Side-chain requirements of a minibinder against corrinoid adenosyltransferase

An aspartate on a surface helix of corrinoid adenosyltransferase from Alteromonadaceae lay at the centre of the site studied here, where it met both polar and nonpolar side chains of a 73-residue minibinder. Substitutions in the binder were tested in rounds, each made on the running best and compared with it. All structures and changes in binding were computed, and none was measured.

Target sequence: MKIYTKTGDQGETQLYVNQPLKVRKDDAHIECYGSLDELNAQIGLLIARLQEDNLATNDDISTLTGIQNALFSVGFAVSASSSLSAHAVIGLESHIDVMQADLPPQTSFILPGGCVAAAQAHVCRTVCRRAERRMITLAKFTEVSEHAQQYVNRLSDWLYVFARYLNARASTPDVPVTR

Starting binder sequence: SALFEGLSPEAKAELDRLFERAAKDPSPETISEVMIAVIRLLRKEGKNVASIADGEEIRQTIANRAKAIRERQ

A model of the two together, with the target as the first chain:
């Protein structure tokens, strides 16, 4: 008596290979939403690490929570039902300038790391860049909000500056790349 | 907003120069440089500039003042 069959597994696999553009579009949607969800969870972890290290400010928590809420709006914008505006992108840009006012000019590439929270911010940055790639792939199949794409693109820049900002606050120097 | 109130005459003069620079060249690079300079000036004057809302207010003030300067010319 055969306990397991491979028909179901192979049948679904064959279906995806032979499916029209609609099935590939649905897969691109799933990958995009999954990447945005992962990024949001990683930002939640960043908040927890900031609080655990007593490095968090009320402004940090408010900003990061606002970003988490904006990522839900990005997810809706992927389905063409979004309230995300150009204002959200401008907010990230303006806050990059606020943080950079406290930072020395950067003269070399840096290694992603430093204090625990800064290292986590760099993880968020790389996950954000993967989410952007998933959005670009999806945009080949369907309309994706320009503001949503701009937001995710700018958010990776914001996370980079935030990692430097956290290291400065923790008195942990950024480590330059060496050859 | 209180960020631009109670500034020294020296700070007001420097702000005017920064607003003129933004009016003359509204490129994204120049606006960011002006933004950073304004933030540093406000902090030197004892203002607390930290939040996303603070950054948005300062950016809007620069835009409004630059527009007013261009329209008066």
């Amino acid at each position: 008596m055969k306990i397991y069959t491979k028909t179901g597994d192979q049948g679904e696999t064959q279906l995806y290979v032979n499916q029209p553009l609609k099935v590939r579009k649905d897969d691109a949607h799933i990958e995009c939403y999954g990447s945005l969800d992962e990024l949001n969870a990683q930002i939640g972890l960043l908040i927890a690490r900031l609080q655990e290290d007593n490095l968090a400010t009320n402004d940090d928590i408010s900003t990061l929570t606002g970003i988490q809420n904006a990522l839900f709006s990005v997810g809706f914008a992927v389905s063409a039902s979004s309230s995300l505006s150009a204002h959200a992108v401008i907010g990230l840009e303006s806050h990059i300038d606020v943080m950079q006012a406290d930072l020395p000019p950067q003269t070399s590439f840096i290694l992603p790391g430093g204090c625990v929270a800064a290292a986590q911010a760099h993880v968020c940055r790389t996950v954000c860049r993967r989410a952007e790639r998933r959005m670009i792939t999806l945009a080949k199949f369907t309309e994706v909000s320009e503001h949503a794409q701009q937001y995710v693109n700018r958010l990776s820049d914001w996370l980079y500056v935030f990692a430097r900002y956290l290291n400065a606050r923790a008195s942990t120097p950024d480590v330059p790349v060496t050859r | 907003s209180a960020l631009f109130e109670g500034l020294s005459p020296e700070a007001k003069a420097e702000l005017d120069r920064l607003f003129e620079r933004a009016a003359k060249d509204p490129s994204p690079e120049t606006i960011s440089e002006v933004m950073i300079a304004v933030i540093r000036l406000l902090r030197k004057e004892g203002k607390n500039v930290a939040s996303i809302a603070d950054g948005e207010e300062i950016r809007q003030t620069i835009a409004n003042r630059a527009k007013a300067i261009r329209e008066r010319q």

That aspartate, D97, and its target neighbours S94, V98, A101 and D102 faced helix 2 of the binder. The binder's following loop and helix 3 extended the interface toward target H95, G91 and H87.

Round 1 tested E56L in helix 3, where the glutamate had hydrogen-bonded to target H87 and rested on G91. Put simply, E56L was predicted to make the binder stick much more tightly, and it became the running best. The leucine lay against target H87, I90 and G91. Glycine leaves a shallow hollow on a helix, and a nonpolar side chain probably covered this one without the cost of stripping water from a charge.

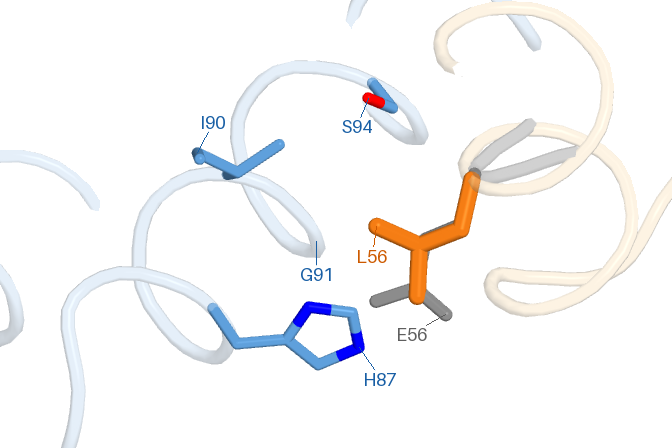
E56L beside target H87, I90, G91 and S94, with the old side chain in gray, the new one in orange and target residues in blue. Each close-up shows one of several predicted models, with close polar atoms joined by dashes; the text follows the consensus of the predictions, so the two can differ.

Round 2 turned to M35V in helix 2, replacing a methionine that lay across target S94 and D97. It badly hurt predicted binding and was discarded. The variant could not be placed reliably on the target, so its contacts were unknown. A short, branched valine may have lacked the reach of the flexible methionine.

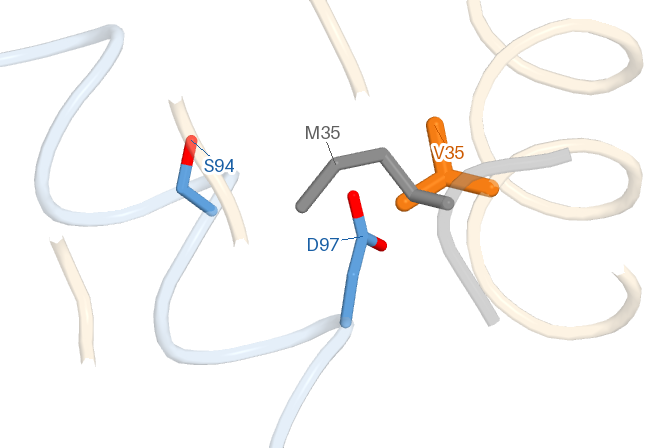
M35V with target S94 and D97.

In round 3, S32A removed a helix 2 hydroxyl that had hydrogen-bonded to target D97. The S32A variant was predicted to bind worse and was not kept. Alanine only grazed D97, which suggested that the serine's value lay in giving the carboxylate a polar partner.

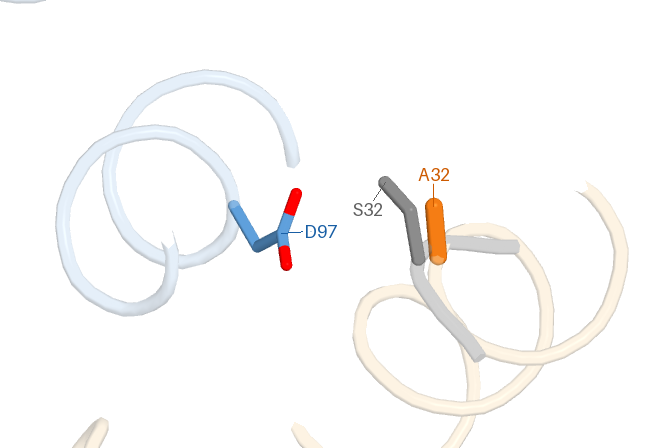
S32A with target D97.

Round 4 tried M35I, again replacing the methionine over target S94 and D97. In short, the binder was expected to stick far less tightly, and methionine stayed. No dependable model of the complex emerged. Isoleucine is hydrophobic and about as large as methionine, so shape probably mattered here, with a branch next to the backbone fitting less well than an unbranched chain.

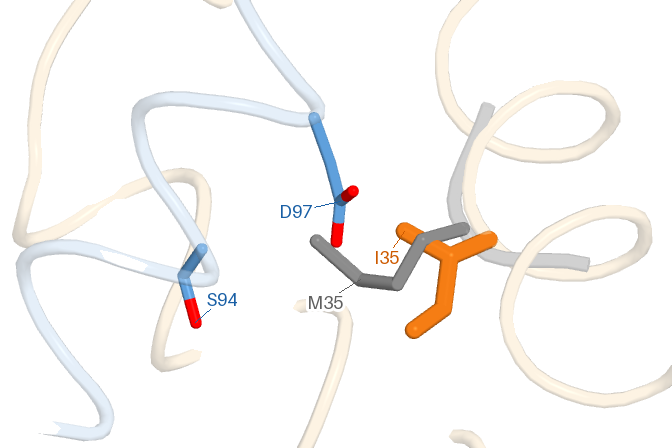
M35I with target S94 and D97.

Round 5 combined S32W+I36S in helix 2, where the serine had bonded to target D97 and the isoleucine had touched D97 and A101. The pair severely weakened computed binding and was dropped. The binder's position on the target became uncertain. Tryptophan may have crowded the aspartate, or the new serine may have left too little nonpolar surface, but the two effects could not be separated.

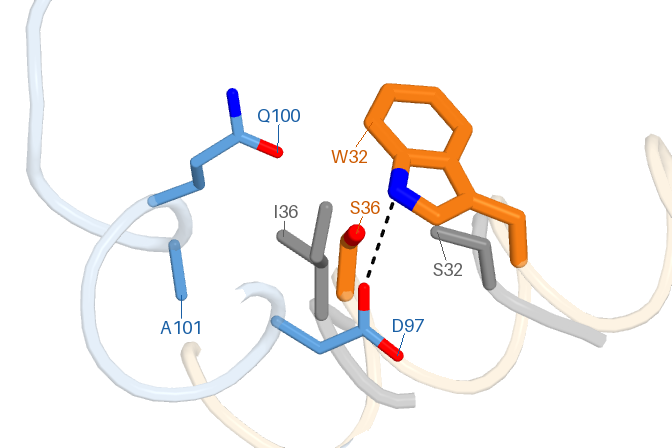
S32W+I36S with target D97, Q100 and A101.

Round 6 made R40N in helix 2. The arginine had leaned on target A101 and donated a hydrogen bond to its backbone. The R40N variant bound far worse in the prediction, so arginine was retained. Asparagine made only glancing contact with A101 and lost the hydrogen bond. It was probably too short to reach the end of the target helix, where exposed carbonyls suit a positively charged donor.

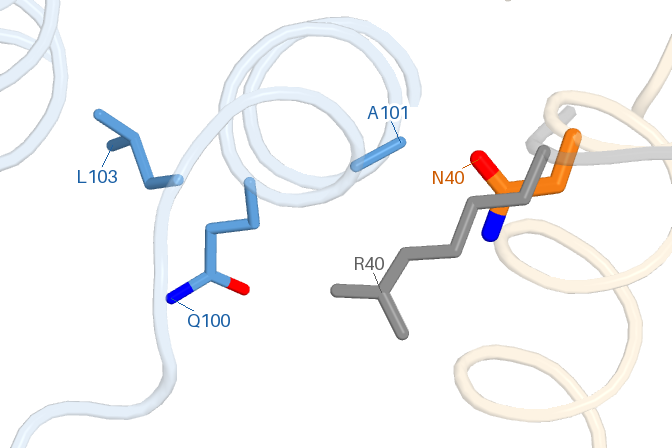
R40N with target Q100, A101 and L103.

In round 7, I39V shortened a helix 2 side chain that had contacted target D97, V98 and A101. Put simply, I39V made the modelled binder stick more tightly, and it joined E56L in the running best. Valine still met V98 and A101 but no longer touched D97. Withdrawing a methyl group from beside the charged aspartate may have eased crowding or left the carboxylate better solvated.

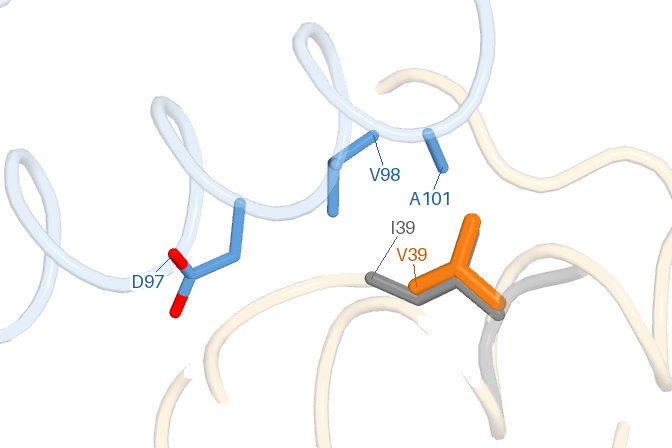
I39V with target D97, V98 and A101.

Round 8 concerned A50S, in the binder loop, where the alanine backbone had hydrogen-bonded to target H95. It left predicted binding about the same and was not adopted. Serine kept that bond and added one to target D59. The new bond probably did little more than replace those that both groups could make with water.

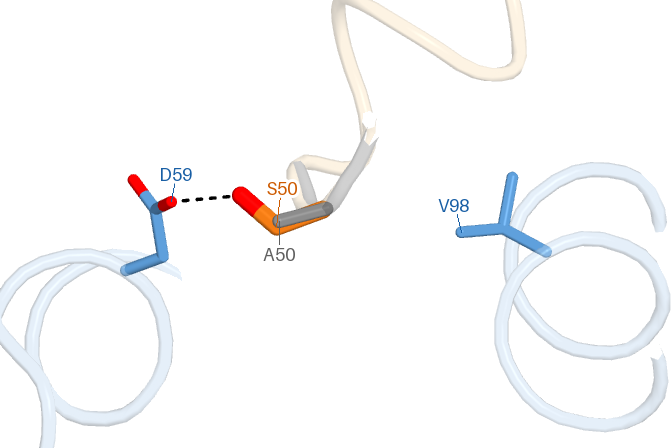
A50S with target D59 and V98.

Round 9 trimmed binder position 39 further with V39A, the valine having rested on target V98 and A101. The V39A variant was predicted to bind about equally well, and valine remained. Alanine touched only V98, while binder R43 settled against target V98 and D102, and binder R59 against target I90. These additions may have offset the lost contact with A101.

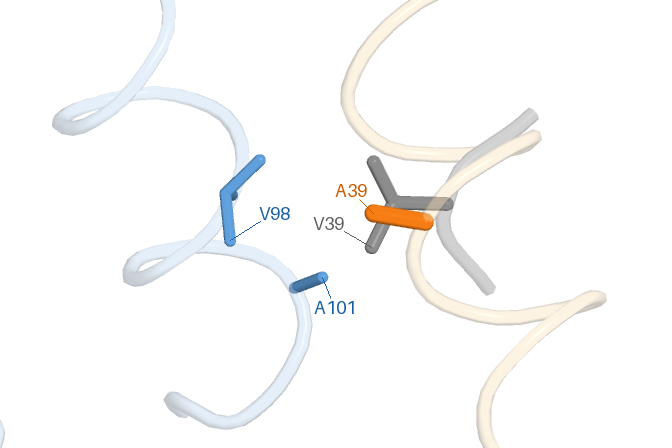
V39A with target V98 and A101.

Round 10 paired M35V+I36T, replacing the methionine on target S94 and D97 and the isoleucine on D97 and A101. Together they made the binder stick less tightly in the model and were rejected. Valine reached only D97 and threonine only A101, so thinner coverage of the target helix was a likely cause, though neither could be blamed alone. The contacts did not explain why this pair, in a binder now carrying V39, suffered less than M35V had by itself.

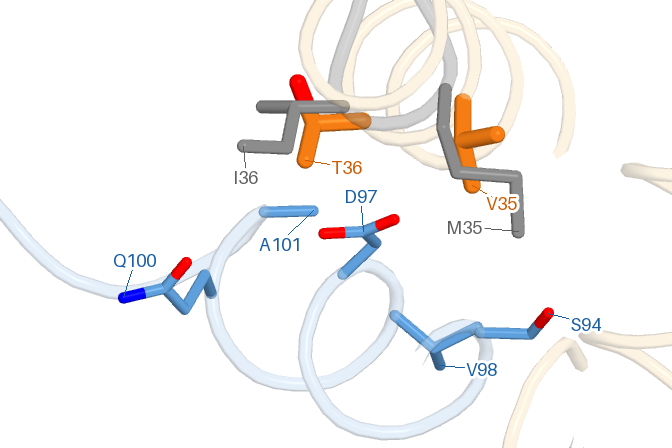
M35V+I36T with target S94, D97, V98, Q100 and A101.

Round 11 moved to helix 3 with I52V, where the isoleucine sat among target T63, G91 and H95. It made no appreciable difference to computed binding, and the running best stood. Valine touched the same residues, suggesting that isoleucine's extra methyl group contributed little.

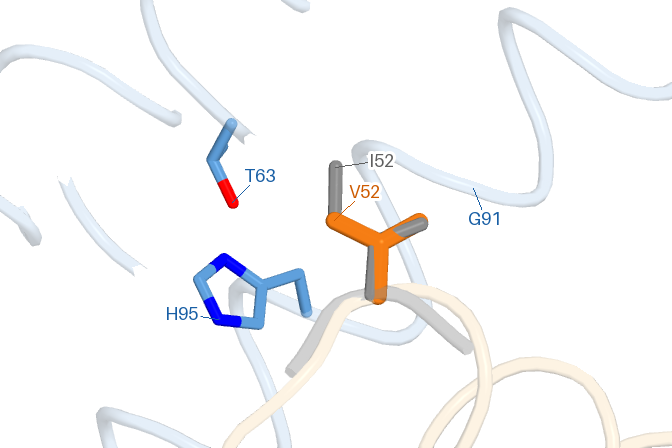
I52V with target T63, G91 and H95.

In round 12, A50G removed the side chain of the loop residue whose backbone bonded to target H95. The A50G variant was expected to bind about equally well and was not carried forward. The bond persisted with glycine, as it had with serine, consistent with a position that acted mainly through its backbone.

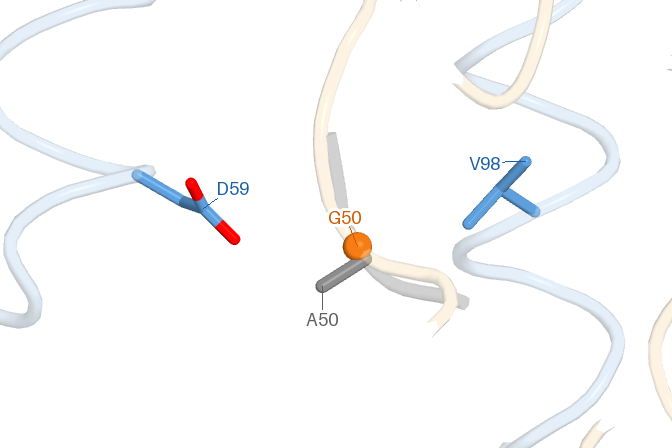
A50G with target D59 and V98.

Round 13 introduced S32Y+R40W, replacing the serine bonded to target D97 and the arginine that touched target A101 and bonded to its backbone. Simply stated, the binder was predicted to stick much less tightly, and the pair was set aside. Tyrosine lay against D97 and hydrogen-bonded to target Q100 instead, while tryptophan preserved both kinds of contact with A101. Binder R59 gained a salt bridge to D97, and binder R43 lost a hydrogen bond to the backbone of target V98. The bulky rings may have shifted helix 2, although their separate effects were unresolved.

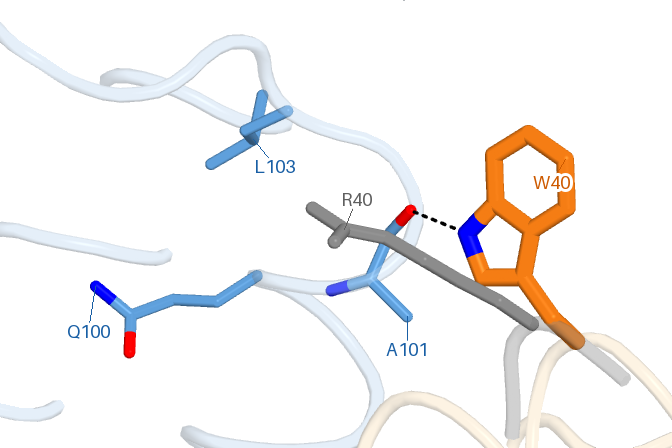
R40W with target Q100, A101 and L103.

Round 14 examined I52L, which moved the branch point of the side chain contacting target T63, G91 and H95. It left predicted binding essentially unchanged, so isoleucine stayed. Leucine met the same residues, and binder S51 came against target D59. This patch appeared to accept aliphatic side chains of several shapes.

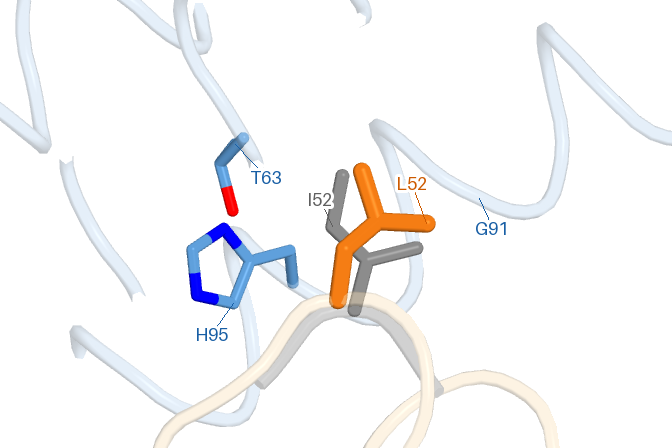
I52L with target T63, G91 and H95.

In round 15, I52A cut that same side chain over target T63, G91 and H95 back to a methyl group. The I52A variant bound worse in the prediction and was discarded. Alanine reached only H95, and binder L56 lost touch with target H87, although binder S51 again met target D59. Position 52 probably needed at least the bulk of valine to span its patch and support the neighbouring leucine.

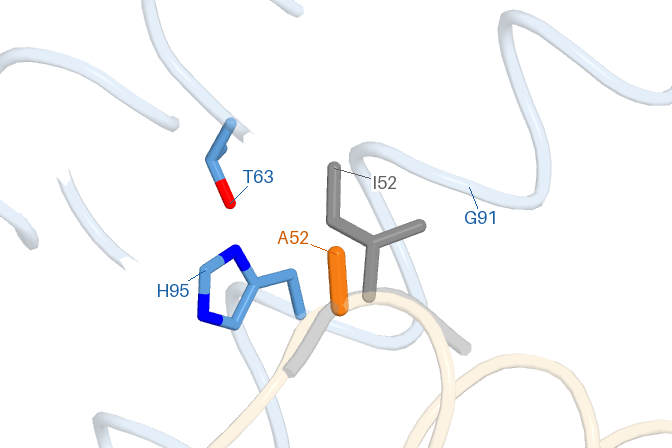
I52A with target T63, G91 and H95.

Round 16 tested L56E, restoring the original glutamate where leucine had covered target H87, I90 and G91. In short, L56E made the modelled binder stick less tightly, and leucine was kept. Glutamate touched only G91 and did not recover its earlier hydrogen bond to H87. The result agreed in direction with round 1 and supported the inference that this patch preferred a nonpolar partner.

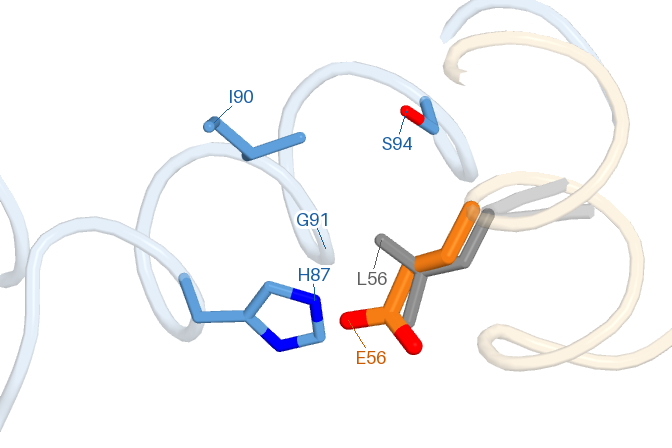
L56E with target H87, I90, G91 and S94.

Round 17 took up M35K+R43E in helix 2. The methionine had lain on target S94 and D97, while the arginine had formed a salt bridge with target D102 and a hydrogen bond to the V98 backbone. The pair greatly harmed predicted binding and was rejected. No reliable arrangement of the complex was obtained. Glutamate may have been repelled by D102, and lysine may have put a charge where a nonpolar chain fitted, but neither explanation was tested alone.

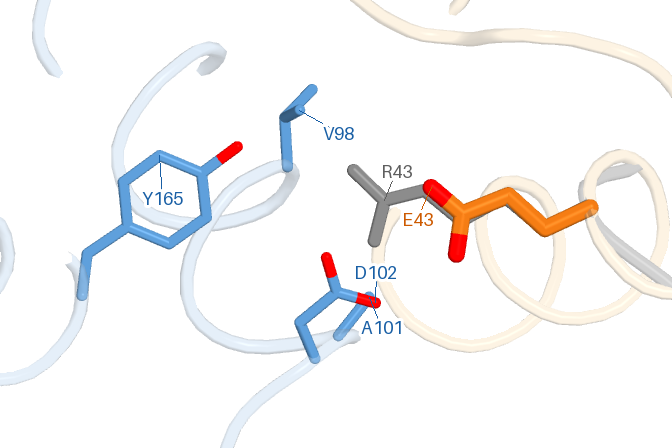
R43E, laid onto the earlier design's pose, with target V98, A101, D102 and Y165.

Round 18 made A53E+N64D at helix 3 positions that had no persistent contact with the target. The A53E+N64D variant was predicted to bind better and became the running best. Neither new residue formed a lasting contact either, so the contacts did not explain the gain. An effect on the binder's own helix or overall charge was possible, and neither substitution could be credited separately.

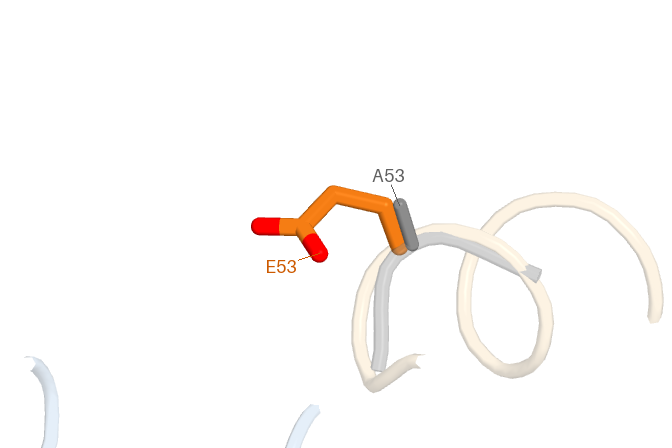
A53E, with no target residue near enough to be drawn.

The best design overall carried I39V+A53E+E56L+N64D. It was predicted to bind far better than the starting design, and its interface was modelled with confidence.

Final binder sequence: SALFEGLSPEAKAELDRLFERAAKDPSPETISEVMIAVVRLLRKEGKNVASIEDGLEIRQTIADRAKAIRERQ

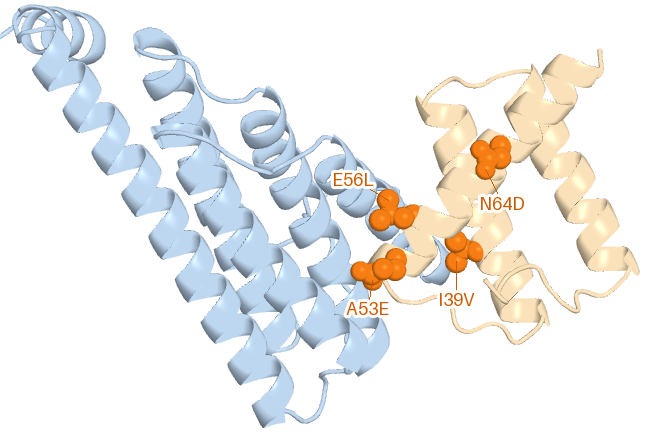
The final complex, with the target in pale blue, the binder in pale orange and side chains that differ from the start as orange spheres.

Taken together, the predictions favored a binder that covered the target helix with moderately sized nonpolar side chains and held it with well-placed polar ones. On binder helix 3, this meant leucine at position 56 over target H87, I90 and G91, and isoleucine, valine or leucine at 52 among target T63, G91 and H95. On helix 2, it meant unbranched methionine at 35 across target S94 and D97, and a small residue, valine or alanine, at 39 against target V98. Binder S32 supplied the preferred hydrogen bond to target D97, and binder R40 the reach to the backbone of target A101. Binder I36, on target D97 and A101, and binder R43, paired with target D102, were also retained, although they had been varied only in combination. Loop position 50 accepted alanine, serine or glycine, each keeping the backbone bond to target H95.

The predictions disfavored valine or isoleucine at binder position 35, alanine at 32 or 52, a short amide at 40 and glutamate at 56. On the less direct evidence of paired substitutions, they also argued against large aromatic rings at 32 and 40, small polar residues at 36, lysine at 35 and an acidic residue facing target D102.